Q: What is the target, and where does the binder sit on it?

A: It is a bacterial YHS domain-containing protein, or possibly one domain of it. The site is mostly helical, with hydrophobic side chains alongside several lysines.

Q: Here is the target sequence: MSIERQNSTVAYEGHCAFAVSAGKTDVKGGKNSLTIDGKTYFFSNPLAKFLFKLLPNRVEKADAHWKNK

The starting binder is this antibody Fv: VH: QVQLVQSGAEVKKPGASVKVSCKASGYTFTGYFMHWVRQAPGQGLEWMGYIDPEDGDTSYHQNFKDRVTMTRDTSISTAYMELSRLRSDDTAVYYCARLEFSAEDDAGEDIWGQGTTVTVSS VL: DIVMSQSPSSLSASVGDRVTITCKSSQSVYLSLLNLNLLAWYQQKPGKSPKLLIYWAKRRQSGVPDRFSGSGSGTDFTLTISSLQPEDFATYYCQQFRDGFTFGQGTKLEIK

Co-folded model of the target and the binder:
């Protein structure tokens, strides 16, 4: 019998990834999302997603802030 | 070298549709939003919307949302803008653009296509 | 929808003059999370695509001469050309990207 597996993870417990990258780890994500390498990132609005893709090193910055919260 | 190359000029009748293509080269197509901006003769720049080429997500300006569809084909690094139910005041040059607003000294640059002239006349 | 209003609509100036173009938004374009104003300035010469000059209200794009400067915050912004050169003949646009990516109506600069 095979066990069903989840193939993706939710980054930052569904908090807005852009806000996390700026050091704010308490902003909830909304409907906008982005999936990179099996991780799903959520954003509070379309502008947050736009800036997350535009500005450099956002995943690295968000990961660091989340780890050190 | 980074560039955006657009399809050629179009002449259309009122009520028709036009689909303009924009082929990207020299950068990772899916890494940046693609914007569409038009300019009527002698007039200013008018933002129409953008597409995220990675997932096809779009955001349209309210003035166009009923008539515009933005799509992409990531296999050929090409974005498309289709405007339906054309009117004479849709006569304009249509640009695709990658808008880059970096916070670093060696910031990326805005890249604009050469423009596609669409003429709508009866 | 954030409306961008530029002033003046056109002006004529001589080489060497200091030129000031203003842009006013109907709503603040300030983003507190980054402490940045989401505003850009573009130059467009006849028959050419626009070219980015200034972003984040005051940062010059690479290759833009230092006679171009941007200032302001919130709703009121200014593009200044400190010593006008013949190649600065163009139309200038402000653009907000706080909510959508809307442009001002443009300012046509003629050199006399």
């Amino acid at each position: 019998m095979s066990i069903e597996r989840q193939n993706s993870t939710v980054a930052y417990e569904g908090h807005c990834a852009f806000a996390v990258s700026a050091g704010k780890t308490d902003v909830k994500g909304g409907k906008n999302s982005l999936t990179i390498d099996g991780k799903t990132y959520f954003f509070s609005n379309p502008l947050a997603k736009f800036l997350f893709k535009l500005l450099p090193n956002r995943v690295e910055k968000a990961d660091a802030h989340w780890k050190n919260k | 070298q980074v560039q955006l190359v657009q399809s050629g000029a179009e002449v259309k009748k009122p009520g028709a549709s036009v689909k303009v293509s924009c082929k990207a080269s020299g950068y990772t197509f899916t890494g940046y939003f693609m914007h569409w901006v038009r300019q009527a003769p002698g007039q200013g720049l008018e933002w129409m919307g953008y597409i995220d080429p990675e997932d096809g997500d779009t955001s349209y300006h309210q003035n166009f949302k009923d008539r515009v569809t933005m799509t992409r084909d990531t296999s050929i690094s090409t974005a498309y803008m289709e405007l339906s139910r054309l009117r004479s005041d849709d006569t304009a040059v249509y640009y695709c653009a990658r808008l880059e607003f970096s916070a670093e000294d060696d910031a990326g640059e805005d890249i604009w296509g050469q423009g596609t002239t669409v003429t709508v006349s009866s | 929808d954030i409306v961008m209003s530029q002033s003046p609509s056109s002006l004529s100036a001589s080489v060497g003059d200091r030129v000031t173009i203003t842009c006013k938004s109907s709503q603040s374009v300030y983003l507190s999370l980054l402490n940045l104003n989401l505003l850009a300035w573009y130059q467009q010469k006849p028959g050419k695509s626009p070219k980015l000059l200034i972003y984040w209200a005051k940062r010059r794009q690479s290759g833009v001469p230092d006679r171009f400067s941007g200032s302001g915050s919130g709703t009121d912004f200014t593009l200044t050309i400190s010593s006008l050169q013949p190649e600065d003949f163009a139309t200038y646009y402000c653009q907000q990207f706080r909510d959508g990516f809307t442009f001002g109506q443009g300012t046509k600069l003629e050199i006399k």

How do they meet?

A: The structures and binding changes here all come from computer predictions, not from laboratory measurement. H: and L: mark the binder's heavy and light chains, each numbered sequentially, and target residues have no prefix. Acidic side chains in CDR-H2 pair with Lys49 and Lys53, H:Phe33 and L:Phe101 lie against Phe50, and CDR-L1 leucines cover Phe18.

Q: For the first step, how does H:F33I with L:L38Y compare with the starting design?

A: It probably underperforms. In the starting design, H:Phe33 in CDR-H1 rests against Phe50 and Lys53, and L:Leu38 in CDR-L1 meets Leu47. The variant cannot be placed reliably, so either the lost ring or the added bulk could be responsible.

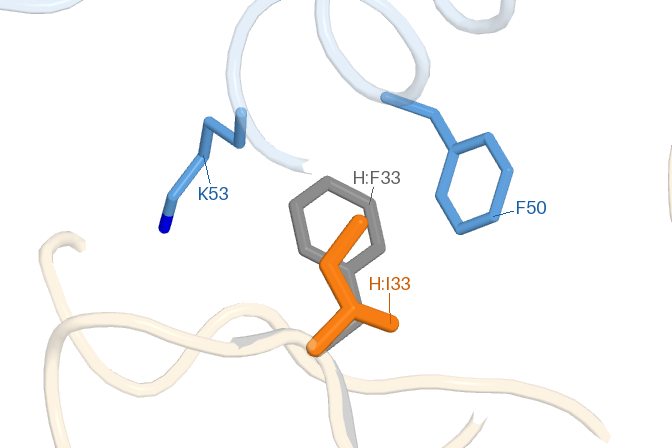
H:F33I overlaid on the earlier pose, with the old side chain gray, the new one orange, and target residues Phe50 and Lys53 blue. The close-ups each come from a single predicted structure, whose polar contacts are dashed; the discussion ignores those that don't recur across predictions.

Q: Do H:D57Y, H:E100L and L:L33F together improve affinity?

A: No, predicted affinity drops. The replacements remove the charge that pairs H:Asp57 with Lys49, make H:100 hydrophobic near Leu54, and enlarge L:Leu33, which nestles among Phe18, Ala19, Ala22 and Lys24. No dependable pose shows what the new side chains do.

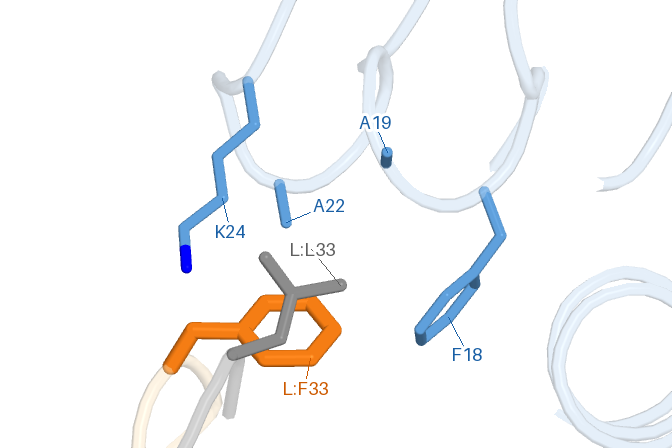
L:L33F with target residues Phe18, Ala19, Ala22 and Lys24.

Q: Would a variant with H:F33E, H:D57F and L:F97W bind less well than the start?

A: Yes, it is predicted to bind less well, and its placement is uncertain. An acid replaces the ring beside Phe50, a ring replaces an acid paired with Lys49, and L:Phe97, which grazes Leu47, grows. The first two look chemically mismatched, but neither is tested alone.

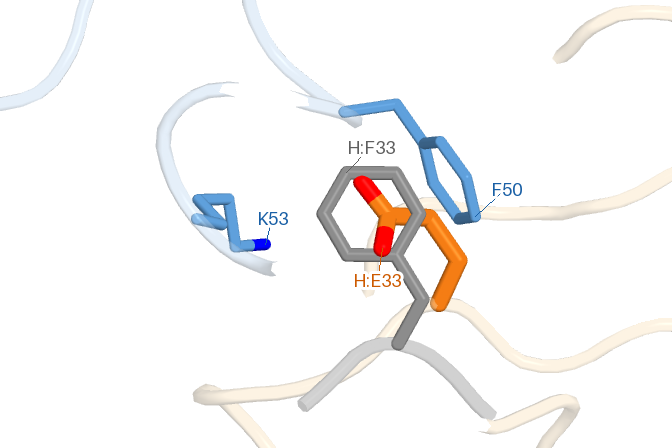
H:F33E with target residues Phe50 and Lys53.

Q: Evaluate H:F101L, L:L31Y and L:L38R against the start.

A: This combination probably does worse. Originally, H:Phe101 in CDR-H3 leans on Leu54, L:Leu31 brushes Phe18 and Leu51, and L:Leu38 contacts Leu47. A charged arginine may suit that hydrophobic neighbor poorly, though there is no trustworthy pose to check.

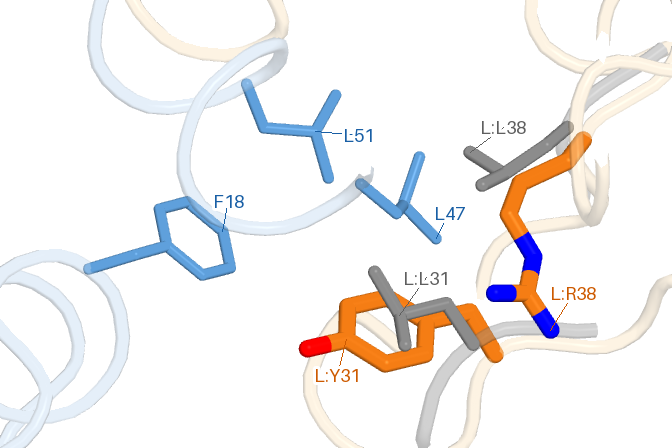
L:L31Y and L:L38R overlaid on the earlier pose, with target residues Phe18, Leu47 and Leu51.

Q: Tell me whether L:L33F with L:F101Y improves affinity.

A: No, computed affinity falls. Phenylalanine may crowd the spot that L:Leu33 fills beside Ala19 and Ala22, while tyrosine adds a polar hydroxyl to the CDR-L3 ring against Phe50. The new contacts are unresolved, so both explanations are tentative.

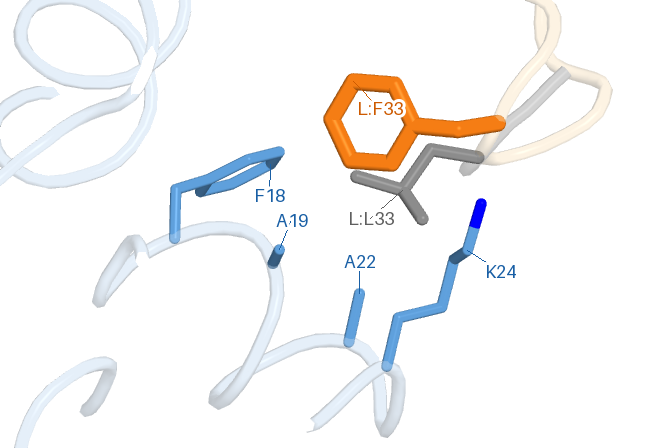
L:L33F beside Phe18, Ala19, Ala22 and Lys24 of the target.

Q: Would H:F33H, L:F97Y and L:R98Y weaken binding?

A: Yes, weaker binding is expected, so the start remains the best design so far. Histidine offers Phe50 a smaller, more polar ring, and the tyrosines replace CDR-L3 residues that only skim Leu47. The variant has no reliable pose to help separate these effects.

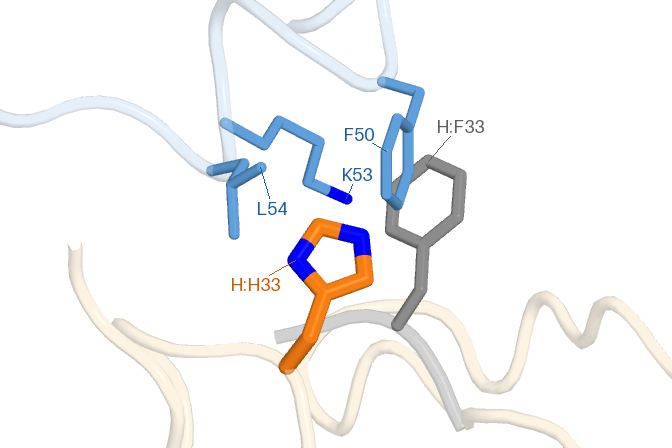
H:F33H with target residues Phe50, Lys53 and Leu54.

Q: How does H:E100R alone compare with the start?

A: It probably outperforms it and becomes the best design so far. The CDR-H3 glutamate hardly reaches Leu54, whereas arginine lies against it. H:Phe101 gains contact with Phe50 and H:Asp57 hydrogen-bonds to Asn32, although H:Asp52 loses its packing against Lys53. The benefit may come from the new contacts or from removing an acid beside a hydrophobic patch.

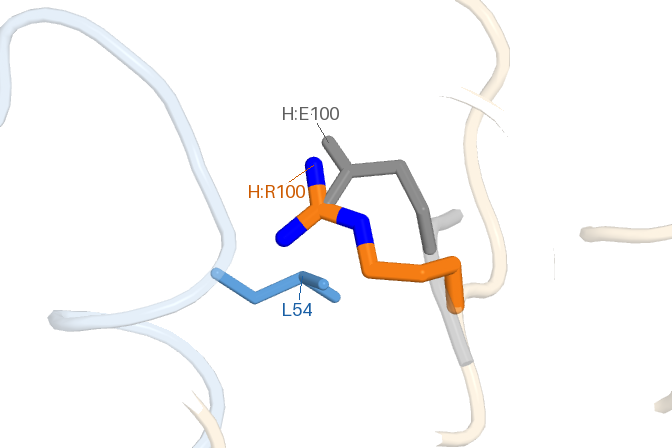
H:E100R with target residue Leu54.

Q: Does adding H:F33L and L:L33M to that design improve affinity?

A: No, modelled affinity declines. H:Phe33 now contacts Lys49 and Phe50, while leucine there meets Phe50 and Lys53. Methionine keeps the partners of L:Leu33. The binder shifts and picks up packing through CDR-H2, but loses the contacts gained in the previous step, which may explain the decline.

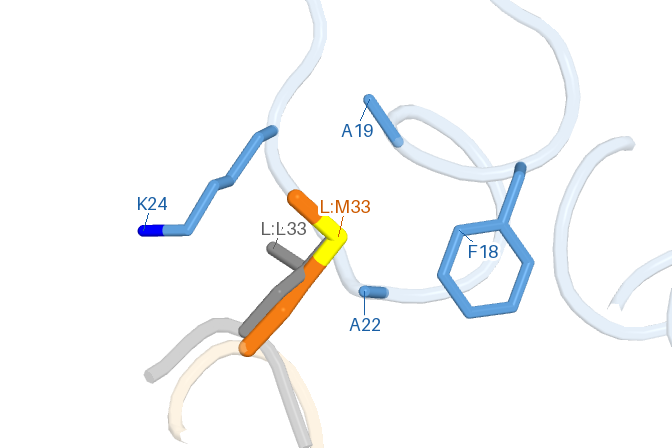
L:L33M with target residues Phe18, Ala19, Ala22 and Lys24.

Q: Would a variant with H:T30V, H:G31A and L:F101V bind less well than the best design so far?

A: Yes, less well, by prediction. H:Val30 keeps the hydrogen bond to Lys53, which uses the binder's backbone, and H:Ala31 stays as marginal as glycine. L:Val101, however, scarcely reaches Phe50. Despite some new contacts nearby, H:Phe101 also comes off Phe50 and H:Arg100 off Leu54, so poorer packing is a plausible cause.

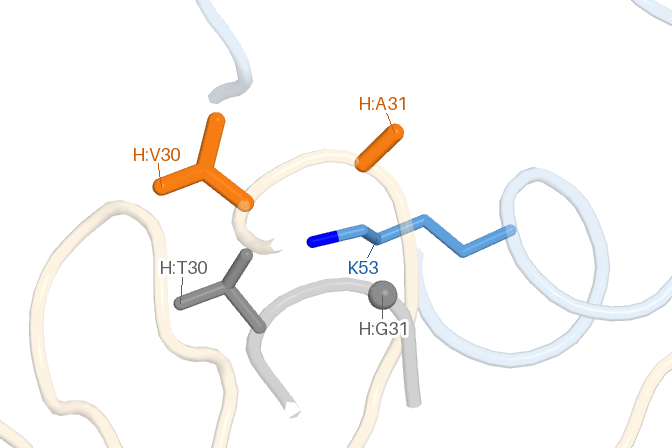
H:T30V and H:G31A with target residue Lys53.

Q: Assess H:D57T with H:D105M against the best design so far.

A: It probably underperforms by a wide margin and cannot be placed with confidence. H:Asp57 hydrogen-bonds to Asn32, while H:Asp105 has no stable partner. That casts suspicion on the threonine, but this step does not isolate it.

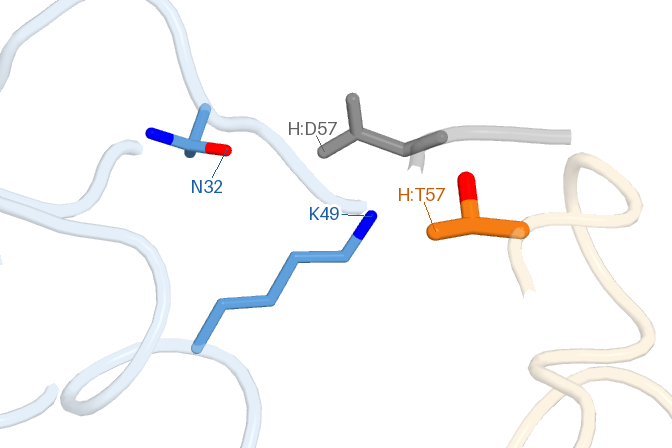
H:D57T with target residues Asn32 and Lys49.

Q: Is affinity improved by H:R100G, H:S102G and H:D105K?

A: Yes, predicted affinity improves, and all three are carried forward. H:Gly100 gives up most of the arginine's contact with Leu54, and H:102 has no steady partner before or after. H:Lys105 donates a hydrogen bond to the backbone of Lys53, which a charged aspartate cannot do. H:Ala103 also settles against Leu54, and H:Asp52 against Lys53. The glycines may help CDR-H3 rearrange, but credit belongs to the set.

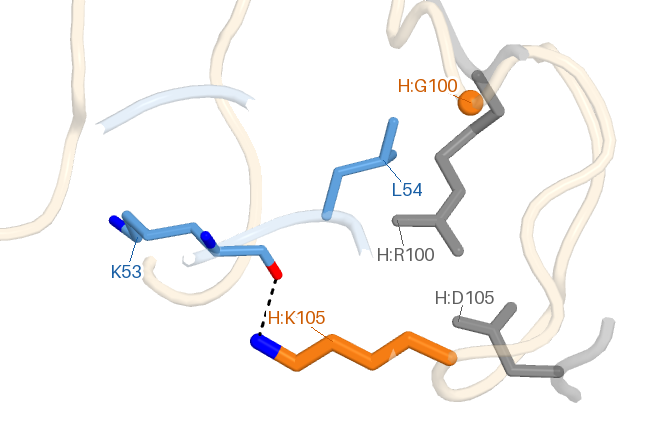
H:D105K and H:R100G with target residues Lys53 and Leu54.

Q: Would adding L:L38N make that design bind less well?

A: No, it is expected to bind better, and the replacement is kept. Leucine sits against Leu47, while the more polar asparagine only grazes it. Meanwhile, L:Trp56 in CDR-L2 gains contact with Leu51, and H:Glu104 with Pro56. The benefit seems indirect, perhaps because neighboring loops can settle closer.

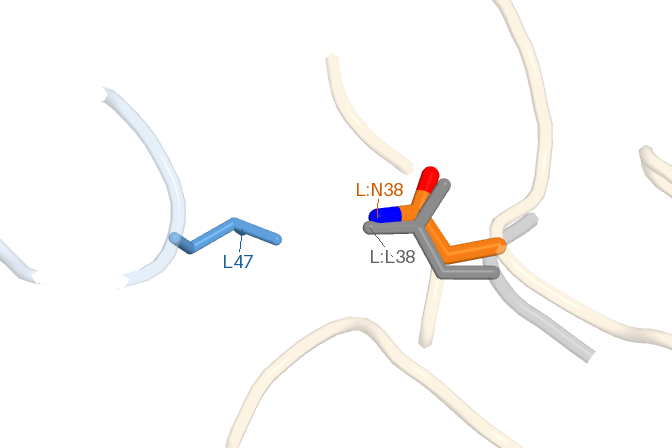
L:L38N with target residue Leu47.

Q: How do H:L99Q and L:L34Q fare against the best design so far?

A: They probably do far worse, and no dependable pose emerges. H:Leu99 lies at the fringe of Phe50 and Leu54, and L:Leu34 covers Phe18. Both replacements bring polar amides to hydrophobic surfaces, a likely but unconfirmed cause.

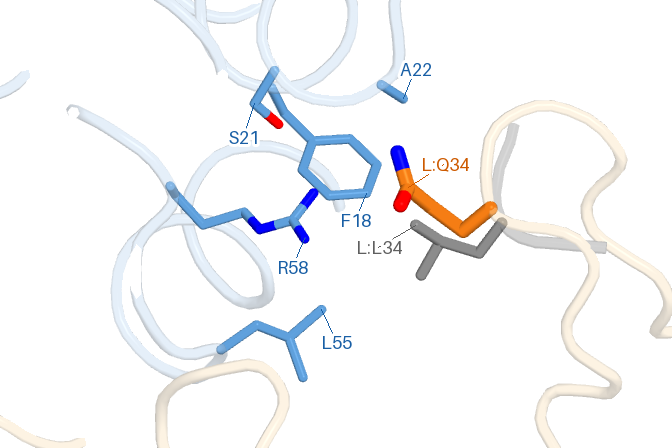
L:L34Q overlaid on the earlier pose, with target residues including Phe18, Ala22 and Leu55.

Q: Tell me whether H:A103S with L:F101W raises affinity.

A: Yes, computed affinity rises, and both are retained. Serine preserves alanine's packing against Leu54 and adds a hydrogen bond to that residue's backbone. Tryptophan keeps the Phe50 contact with a broader ring. H:Tyr50 also meets Pro46, while H:Glu104 leaves Pro56. Either replacement, or both, could supply the gain.

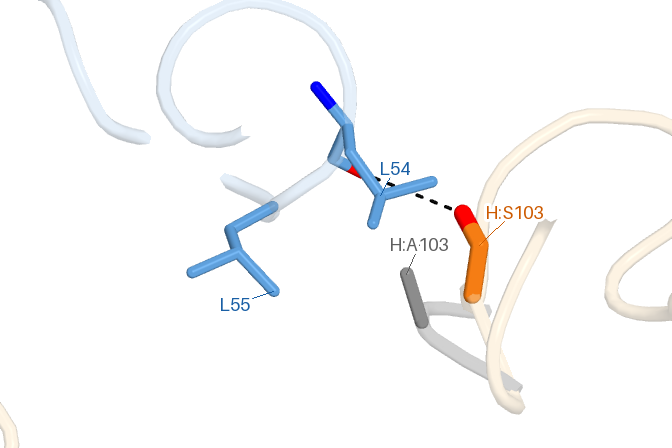
H:A103S with target residues Leu54 and Leu55.

Q: Would a variant with H:G100N, H:F101W and L:N38S bind less well than that design?

A: Yes, it is predicted to bind far less well. The replaced residues' own contacts explain little: tryptophan still meets Phe50, H:Asn100 only brushes Phe50 and Leu54, and L:Ser38 remains marginal at Leu47. However, H:Ser103 loses both its hydrogen bond and its packing with Leu54, suggesting that added bulk disturbs CDR-H3.

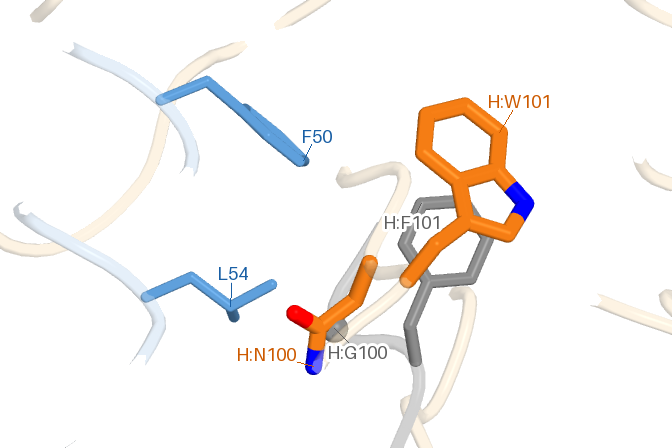
H:F101W and H:G100N with target residues Phe50 and Leu54.

Q: Evaluate H:F33W with H:F101G against the best design so far.

A: It probably falls far short. Both phenylalanines contact Phe50, and H:Phe33 also meets Lys49. Tryptophan may crowd one spot while glycine empties the other, though the variant's placement is too uncertain to tell.

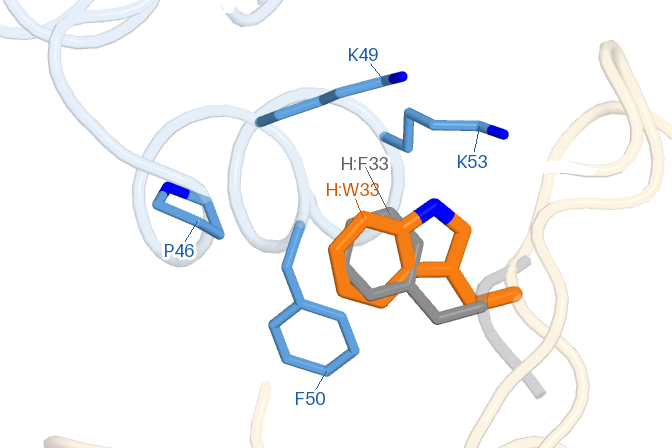
H:F33W with target residues Pro46, Lys49, Phe50 and Lys53.

Q: Which design is best overall?

A: It carries H:E100G, H:S102G, H:A103S, H:D105K, L:L38N and L:F101W. It is predicted to bind far better than the start, with a confidently modelled interface.

Its sequence is: VH: QVQLVQSGAEVKKPGASVKVSCKASGYTFTGYFMHWVRQAPGQGLEWMGYIDPEDGDTSYHQNFKDRVTMTRDTSISTAYMELSRLRSDDTAVYYCARLGFGSEKDAGEDIWGQGTTVTVSS VL: DIVMSQSPSSLSASVGDRVTITCKSSQSVYLSLLNLNNLAWYQQKPGKSPKLLIYWAKRRQSGVPDRFSGSGSGTDFTLTISSLQPEDFATYYCQQFRDGWTFGQGTKLEIK

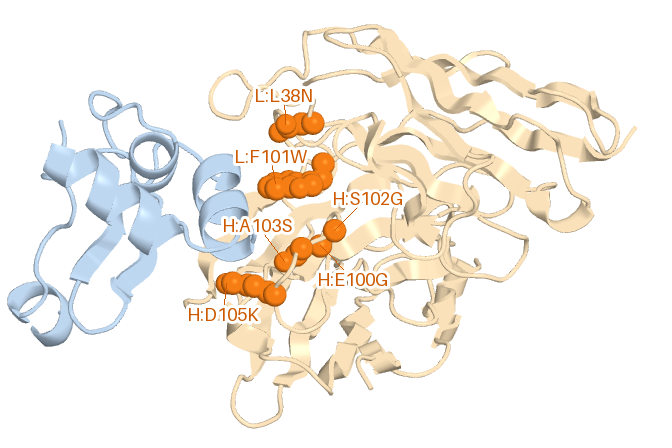
The whole final complex, with the target pale blue, the binder pale orange, and side chains that differ from the start as orange spheres.

Q: What does this target want from a binder?

A: The predictions favor aromatic rings around Phe50, supplied by H:Phe33, H:Phe101 and L:Trp101. They also favor hydrophobic cover for Phe18 from L:Leu31, L:Leu33 and L:Leu34, and for Leu51 from L:Trp56. Acids suit the lysines: H:Asp52, H:Asp55 and H:Asp57 pair with Lys49, and H:Asp52 also with Lys53.

In CDR-H3, the favored arrangement combines glycines at H:100 and H:102 with hydrogen-bond donors, H:Ser103 and H:Lys105, that reach the backbone of Leu54 and Lys53. At L:38, asparagine is preferred to leucine despite touching the target less.

The predictions argue against replacing H:Phe33, H:Phe101, H:Asp57 or the leucines over Phe18, and against valine or tyrosine at L:101. Each of those warnings comes from combined replacements, so the cost of any single one remains uncertain.